The target is a lipocalin-like domain-containing protein from Sphingomonas, or possibly one domain of it.

Target sequence: MFRLLPPPRTIEIAAAAVLIGGSLGAVSAATERPWLPRELVGTWSLVAADVQHPDGSISHDYGQAPRGSMMVDTAGRYTLMIFKSERPRFASGDRSSGTPEEYRETALGMSVHYGALSADTKARTLTFAIEQASFANWNGTRQVRQYQLKGKVLRYAVAARPNGDIPISVWHKID

Starting nanobody, numbered sequentially along the chain: EVQLVESGGGVVQPGGSLRLSCVASRIDVKDQNFAWYRQTPGNQRDWLATIMASDRIYYADSVKGRFTVSRDNAKNTVYLQMNSLRPEDTALYYCRDLSLDYWGQGTLVTVSS

Predicted starting complex, target first:
Amino acid sequence: MFRLLPPPRTIEIAAAAVLIGGSLGAVSAATERPWLPRELVGTWSLVAADVQHPDGSISHDYGQAPRGSMMVDTAGRYTLMIFKSERPRFASGDRSSGTPEEYRETALGMSVHYGALSADTKARTLTFAIEQASFANWNGTRQVRQYQLKGKVLRYAVAARPNGDIPISVWHKID
Amino acid sequence: EVQLVESGGGVVQPGGSLRLSCVASRIDVKDQNFAWYRQTPGNQRDWLATIMASDRIYYADSVKGRFTVSRDNAKNTVYLQMNSLRPEDTALYYCRDLSLDYWGQGTLVTVSS
Repeated sequence: MFRLLPPPRTIEIAAAAVLIGGSLGAVSAATERPWLPRELVGTWSLVAADVQHPDGSISHDYGQAPRGSMMVDTAGRYTLMIFKSERPRFASGDRSSGTPEEYRETALGMSVHYGALSADTKARTLTFAIEQASFANWNGTRQVRQYQLKGKVLRYAVAARPNGDIPISVWHKID
Repeated sequence: EVQLVESGGGVVQPGGSLRLSCVASRIDVKDQNFAWYRQTPGNQRDWLATIMASDRIYYADSVKGRFTVSRDNAKNTVYLQMNSLRPEDTALYYCRDLSLDYWGQGTLVTVSS
């Protein structure tokens, strides 16, 4: 008579354990759960993904009507994706047979990342603890964004680039 | 809510100087990118100067050498020092938090003989 073992639990806690990864050595002092106001939890649709120059003018790096979704759960885990208004269709019809320009424009025409989101409402900052990103140079980084939340509209700004350019994202809550 | 309040506008003769102030509430100016603009009736707002949180500074060519932007973190205030004023500098002057897109209500500067 074989004893049925319960199926092994998935490593769901691995993502939470990564967030608490220093918790064994720093449980009492360093590791607190990311805090997030309830107004940020939910599903967000992209309104704009632009670059503001030092003179305040706007470049539409993702085009006039970009598409995107951001989902934030009650534990502060997030997924984010942004797609440029116009994206190339490969002339070959085969994703393995693009031109260099088709591949370049495809890579530059999207931004995808996920991880943990937290907020400091006194400082008016969001922190994106990025686990993985479509631009792999962001993997494992923490990106701090100044934000404004007015009703169902979230606007945040990336830290200024060395040339003074400021990436800006605007989201509208759909739920 | 964040508020930006400009002051220091007024009437001055050509060649004169004024210092405009932008006092911020509910944000720390040390952490923000700020810009100054001006607007004449019937026209778009013209950008003048930007001071980044890093203290990097940018000027429009039209005011470079005459205008200086600065910040006092203890007073939570951004300044625009305007020297060698000309009649064409007559405008309503605004400060703006670039990252959060907050604007002040403006302060009027009139340069006339």

Nothing here was measured: every structure and every outcome comes from computational prediction.

Q: The binder's Ile27, in CDR1, only grazes the target's Arg124. True or false: relative to the starting design, tyrosine in place of Ile27 is predicted to favor binding.

A: True, and by a wide margin, so this design becomes the template for further changes. Tyr27 itself makes no lasting contact with the target. Elsewhere, the binder's Tyr102 gains a hydrogen bond to target Arg124, and its Arg96 gains one to target Gln52. The benefit is probably indirect, perhaps through how the loops settle.

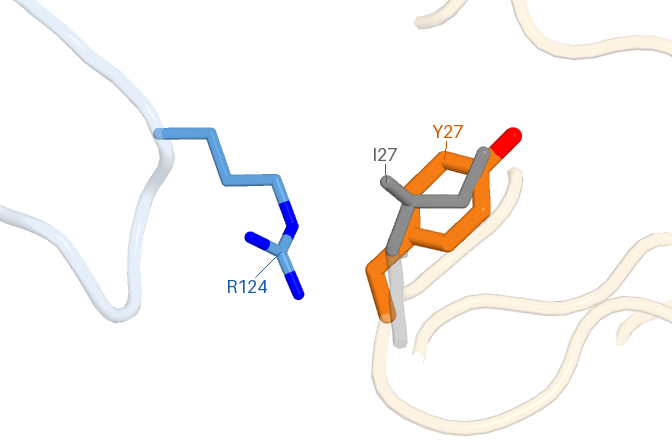
Tyrosine in place of Ile27 near target Arg124, with the old side chain gray, the new one orange and target residues blue. Throughout, dashed lines are the polar contacts of just the one model drawn; the discussion ignores those that don't recur across predictions.

Q: The binder's Asn33, in CDR1, rests against target Ile166. Its Tyr102, in CDR3, lies against target Arg124 and Gln148 and hydrogen-bonds to the arginine. Is predicted binding better with tyrosine in place of Asn33 and aspartate in place of Tyr102, or not?

A: Not. It is far worse, and the template stays. The model cannot place this binder reliably. Crowding at 33 or loss of the ring at 102 could be responsible.

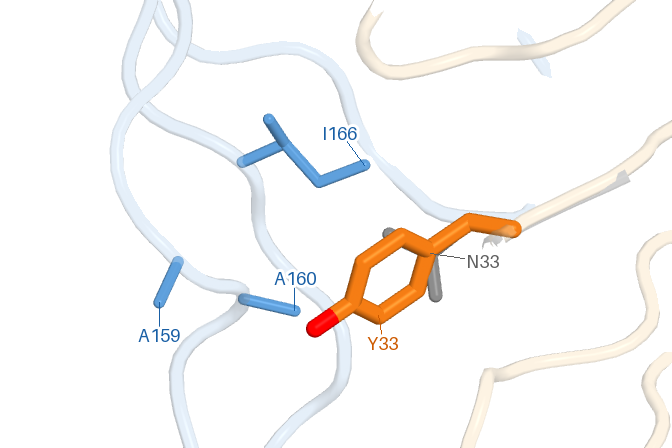
Tyrosine in place of Asn33, overlaid on the template's pose, with target Ala159, Ala160 and Ile166.

Q: In CDR3, Ser99 touches target Gln146, and its backbone hydrogen-bonds to Arg155. The binder's Leu100 meets target Arg124, Gln146 and Tyr147, with a backbone bond to Gln148. May I ask whether proline in place of Ser99, with methionine in place of Leu100, is bad news for predicted binding?

A: No, it is good news, and both changes enter the template. The two backbone bonds survive. Pro99 settles against target Ala157, Ile166 and Ile168, while Met100 stretches along Gln146, Tyr147, Gln148, Arg155 and Tyr156. A rigid nonpolar ring plausibly suits that hydrophobic patch, and a flexible chain the neighboring strands, though their shares of the gain cannot be separated.

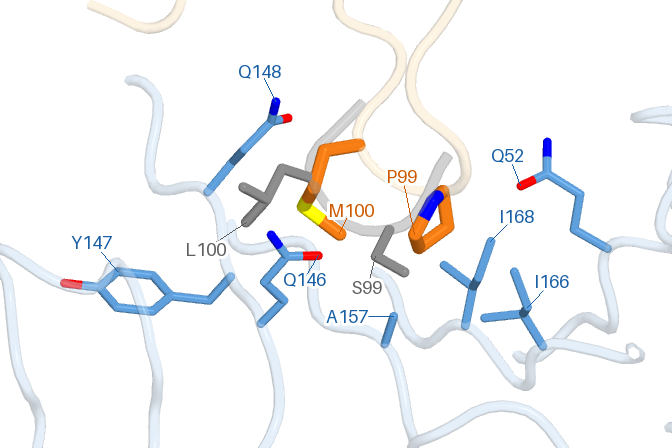
Proline in place of Ser99 and methionine in place of Leu100, with target Gln146, Tyr147, Gln148, Ala157, Ile166 and Ile168.

Q: Pro99 now covers the target's hydrophobic patch, and Met100 lies along its strands. What is the net predicted effect of threonine in place of Pro99 and leucine in place of Met100?

A: A large net loss, so neither is kept. Thr99 retains the backbone bond to target Arg155 but leaves the patch, and Leu100 merely brushes Arg124 and Gln148. The lost packing is the likely cause.

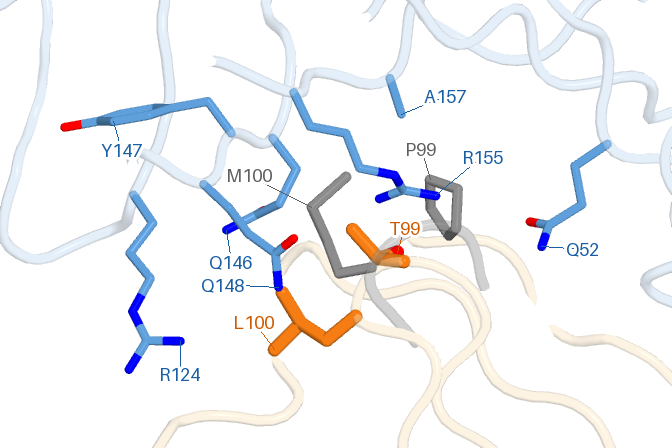
Threonine in place of Pro99 and leucine in place of Met100, with target Arg124, Gln146, Gln148, Arg155 and Ala157.

Q: Tyr58, in CDR2, leans on target Pro54 and hydrogen-bonds to the backbone of Asn163. The binder's Asp101, in CDR3, has no regular partner on the target. Quick question: do leucine in place of Tyr58 and methionine in place of Asp101 improve modelled binding?

A: No, it falls sharply, and the template stands. Leu58 still meets target Pro54 but has no hydroxyl for the hydrogen bond. Met101 skims target Gln52 and Arg155. Either the missing bond or the missing charge could matter.

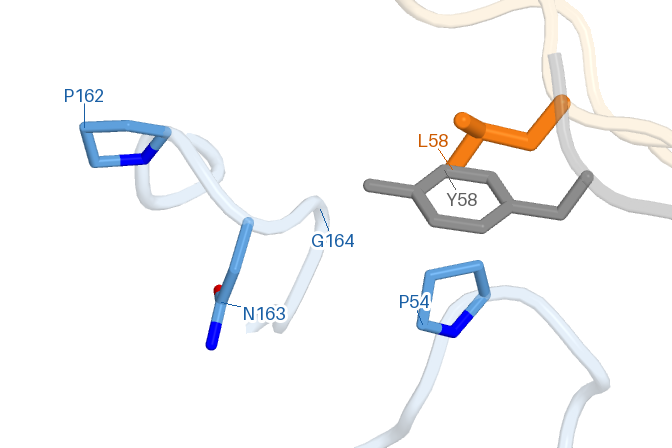
Leucine in place of Tyr58, with target Pro54, Pro162, Asn163 and Gly164.

Q: The binder's Pro99 sits against target Ala157, Ile166 and Ile168. True or false: glutamine in place of Pro99 is expected to favor binding.

A: False; it is expected to disfavor binding heavily, and it is dropped. No dependable arrangement of the complex emerges. A long polar side chain probably fits the patch poorly, and the loop also loses proline's stiffness.

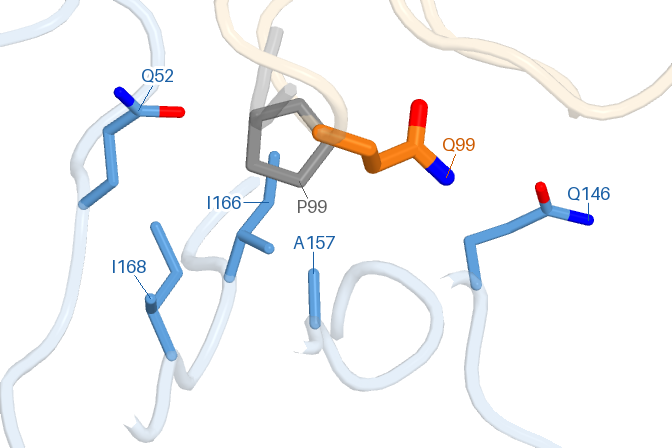
Glutamine in place of Pro99, with target Ala157, Ile166 and Ile168.

Q: Thr50, in CDR2, hydrogen-bonds to the backbone of target Pro54. Arg96, in CDR3, lightly touches target Gln52 and Gly56. Is computed binding better with phenylalanine in place of Thr50 and asparagine in place of Arg96, or not?

A: Not. It is much worse, with the binder's position left uncertain, so the template holds. Phenylalanine cannot make threonine's hydrogen bond and may crowd the target's loop, but losing the arginine could also contribute.

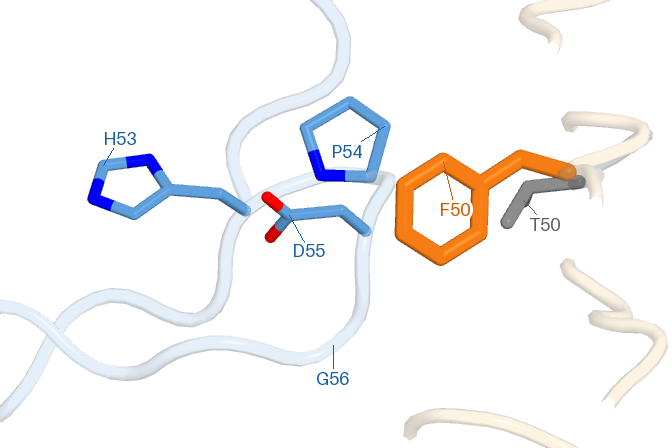
Phenylalanine in place of Thr50, overlaid on the template's pose, with target His53, Pro54, Asp55 and Gly56.

Q: The binder's Arg96 grazes target Gln52 and Gly56, and its Leu98, also in CDR3, sits loosely by those residues and His53, Pro54 and Ile166. May I ask whether glutamine in place of Arg96, with tryptophan in place of Leu98, is bad news for predicted binding?

A: Yes, very bad news, and both are discarded. Gln96 loses touch with the target. Trp98 presses on target Gln52, His53, Pro54 and Ile166, and the binder's Asp97 gains a salt bridge to Arg124. However, Pro99 leaves target Ala157, and Met100 loses its backbone bond to Gln148. The large ring may win its contacts by displacing the rest of CDR3.

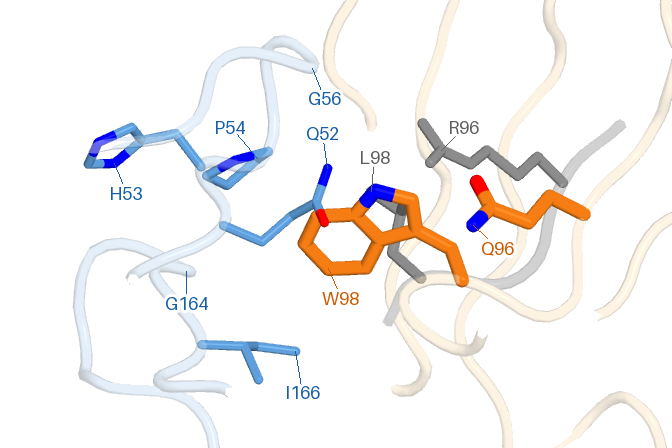
Glutamine in place of Arg96 and tryptophan in place of Leu98, with target Gln52, His53, Pro54, Gly56 and Ile166.

Q: The binder's Tyr58 spans target Pro54 and Asn163, while its Asp101 has no stable contact. What is the net predicted effect of serine in place of both Tyr58 and Asp101?

A: A net loss, leaving the template as it is. Neither serine engages the target steadily. The binder's Trp47 also slips off target Pro54, and its Pro99 off Ala157, despite some new contacts elsewhere. Which serine costs more is unclear.

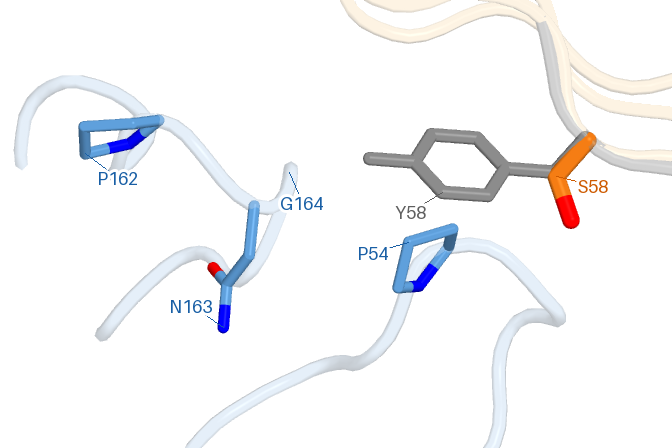
Serine in place of Tyr58, with target Pro54, Pro162, Asn163 and Gly164.

Q: The binder's Arg96 makes only glancing contact with target Gln52 and Gly56. Quick question: does glutamine in place of Arg96, on its own, improve modelled binding?

A: No, it comes out worse and is not kept. Gln96 still grazes target Gln52, so the contacts hardly explain the loss. The drop is smaller than when Trp98 came with it, suggesting that the tryptophan did harm of its own.

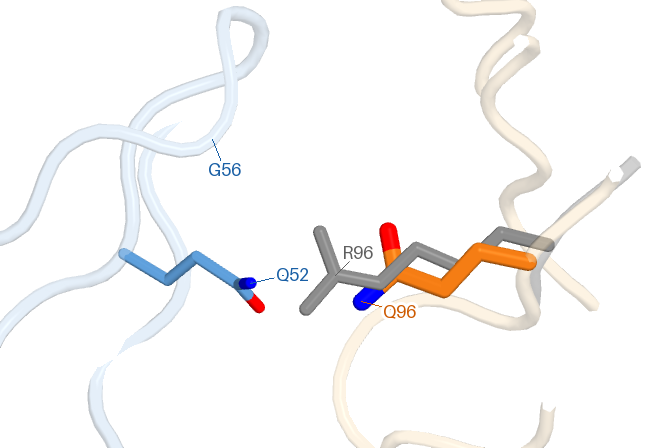
Glutamine in place of Arg96, with target Gln52 and Gly56.

Q: The binder's Met100 lies along target residues 146 to 148, Arg155 and Tyr156, with a backbone bond to Gln148. True or false: tyrosine in place of Met100 is predicted to favor binding.

A: False; predicted binding is about the same, and methionine stays. Tyr100 covers much the same surface and hydrogen-bonds to the backbone of target Gln146, but the backbone bonds to Gln148 and, from the binder's Pro99, to Arg155 disappear. Gains and losses seem to cancel.

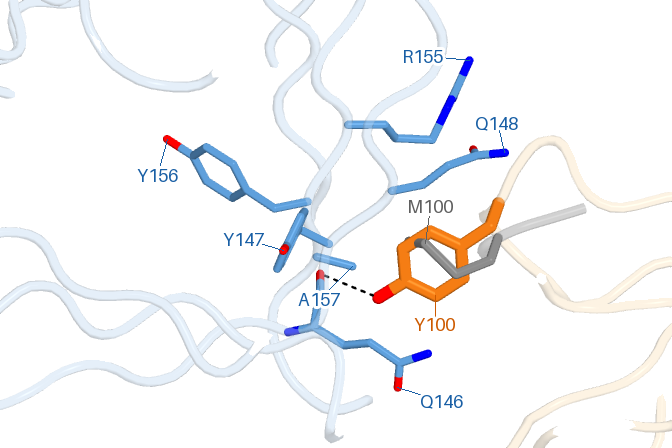
Tyrosine in place of Met100, with target Gln146, Tyr147, Gln148, Arg155, Tyr156 and Ala157.

Q: Arg26, in CDR1, hydrogen-bonds through its backbone to target Arg124, and the binder's Tyr58 contacts target Pro54 and Asn163. Is computed binding better with glutamate in place of Arg26 and valine in place of Tyr58, or not?

A: Not better; it is essentially unchanged, and neither is adopted. Glu26 brushes target Lys122 and Arg124, and Val58 only just reaches Pro54. Either Tyr58 is dispensable, or an acid near those positive residues offsets its loss.

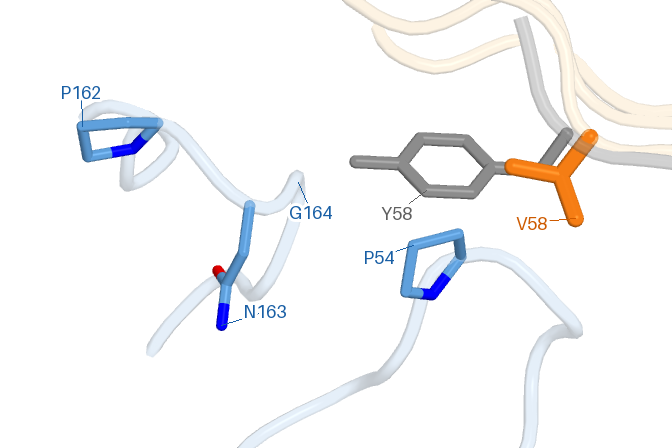
Valine in place of Tyr58, with target Pro54, Pro162, Asn163 and Gly164.

Q: In the current template, the binder's Tyr102 only skims target Arg124 and Gln148. May I ask whether phenylalanine in place of Tyr102 is bad news for predicted binding?

A: No, neither good nor bad, so tyrosine remains. Phe102 rests against target Gln148. The hydroxyl appears to add little in this template.

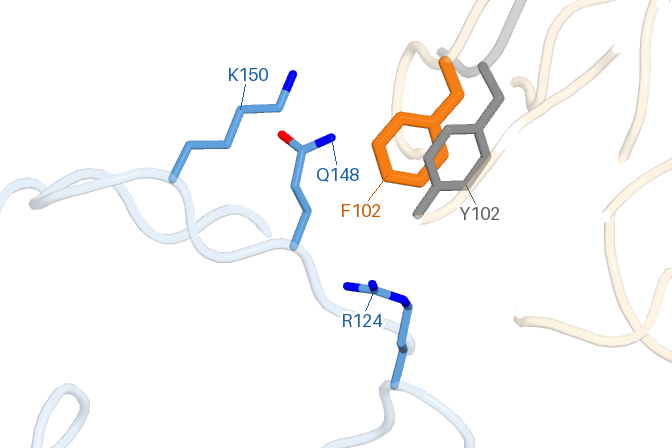
Phenylalanine in place of Tyr102, with target Arg124, Gln148 and Lys150.

Q: The binder's Arg26 has its backbone bond to target Arg124, and its Pro99 covers Ala157, Ile166 and Ile168. What is the net predicted effect of tryptophan in place of Arg26 and glutamate in place of Pro99?

A: A heavy net loss, with no trustworthy placement of the binder, and the template is retained. A charge against the hydrophobic patch is the likelier culprit, given how glutamine fared there, but Trp26 is not tested alone.

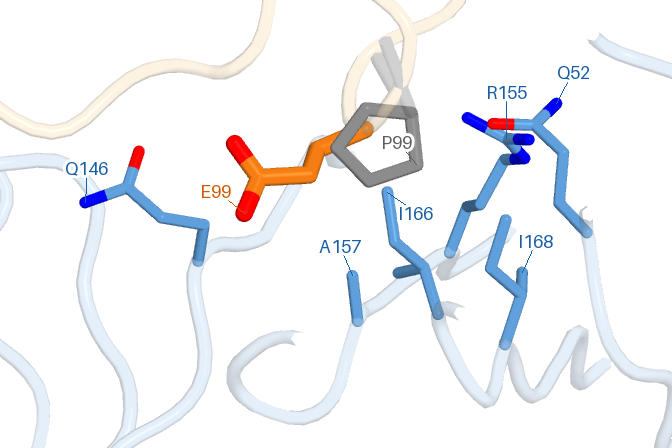
Glutamate in place of Pro99, with target Arg155, Ala157, Ile166 and Ile168.

Q: The binder's Asp101 holds no steady contact with the target. Quick question: does leucine in place of Asp101 improve modelled binding?

A: No, it drops steeply, and aspartate stays. The model finds no convincing complex, and the old contacts do not explain why. Aspartate may shape CDR3 or complement the target's nearby Arg155. This also suggests that Met101 and Ser101 contributed to the earlier losses.

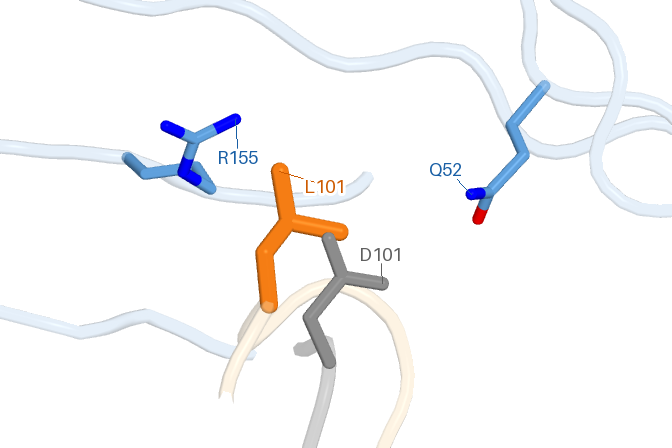
Leucine in place of Asp101, with target Gln52 and Arg155.

Q: The binder's Asn33 rests against target Ile166. True or false: histidine in place of Asn33 is expected to favor binding.

A: True, and His33 joins the template. It keeps the contact with target Ile166. Meanwhile the binder's Leu98 gains a backbone bond to target Gln52 and closes on Pro54, and its Met100 reaches Ala157. A compact ring may fill this space well and help seat CDR3.

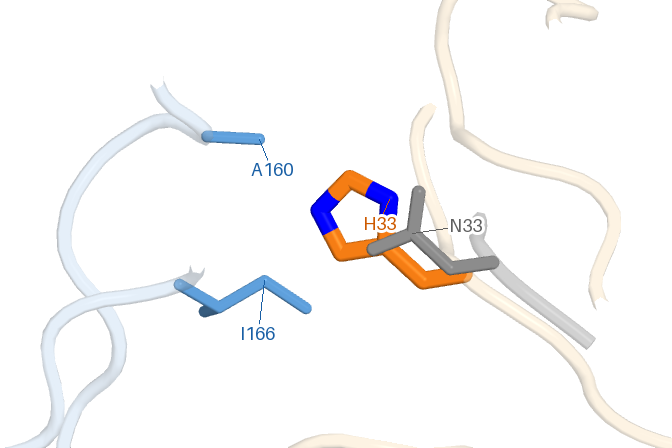
Histidine in place of Asn33, with target Ala160 and Ile166.

Q: The binder's Leu98 now lies against target Gln52 and Pro54, with a backbone bond to Gln52, while its Tyr102 grazes Gln148. Is predicted binding better with glutamate in place of Leu98 and phenylalanine in place of Tyr102, or not?

A: Not. It is far worse, the binding geometry is unresolved, and both are rejected. Phe102 was neutral in the previous template, so suspicion falls on Glu98, which puts a charge where leucine provided nonpolar contact.

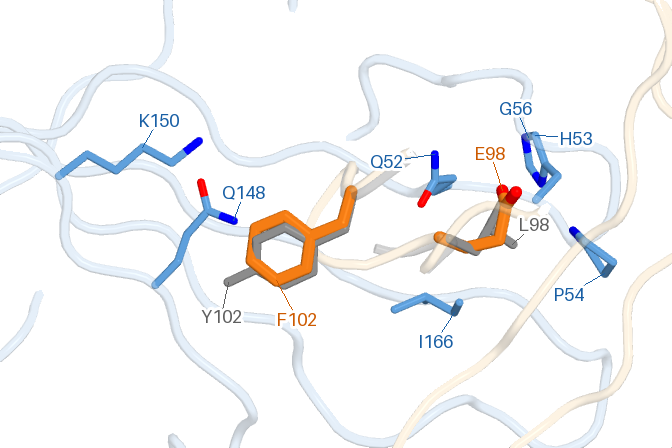
Glutamate in place of Leu98 and phenylalanine in place of Tyr102, overlaid on the template's pose, with target Gln52, Pro54, Gln148 and Ile166.

The best design overall carries Tyr27, His33, Pro99 and Met100. It is predicted to bind far better than the starting nanobody, and its interface is modelled with confidence.

Final sequence: EVQLVESGGGVVQPGGSLRLSCVASRYDVKDQHFAWYRQTPGNQRDWLATIMASDRIYYADSVKGRFTVSRDNAKNTVYLQMNSLRPEDTALYYCRDLPMDYWGQGTLVTVSS

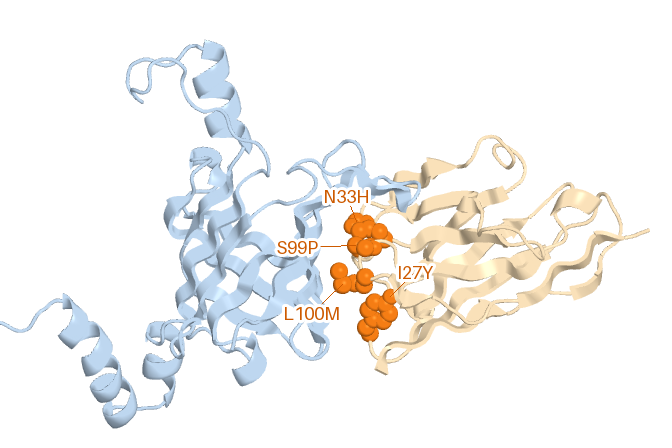
The whole final complex, with the target pale blue, the binder pale orange and the side chains that differ from the start as orange spheres.

The predictions favor a CDR3 that lies closely along the target's strands, with backbone hydrogen bonds from binder positions 98, 99 and 100 to target Gln52, Arg155 and Gln148. They favor a moderate nonpolar side chain such as leucine at 98, proline at 99 over the target's Ala157, Ile166 and Ile168, and a far-reaching methionine or tyrosine at 100. In CDR1, they prefer histidine at 33, against target Ile166, and tyrosine at 27, which seems to act indirectly. The binder's Trp47, Thr50 and Tyr58 hold the target's Pro54 loop, though Tyr58 may be replaceable, and either tyrosine or phenylalanine serves at 102.

The predictions argue against polar or charged replacements for Pro99 and, less directly, against glutamate or tryptophan at 98 and phenylalanine at 50. They also favor keeping the binder's Arg96 and Asp101, which matter more than their sparse contacts suggest.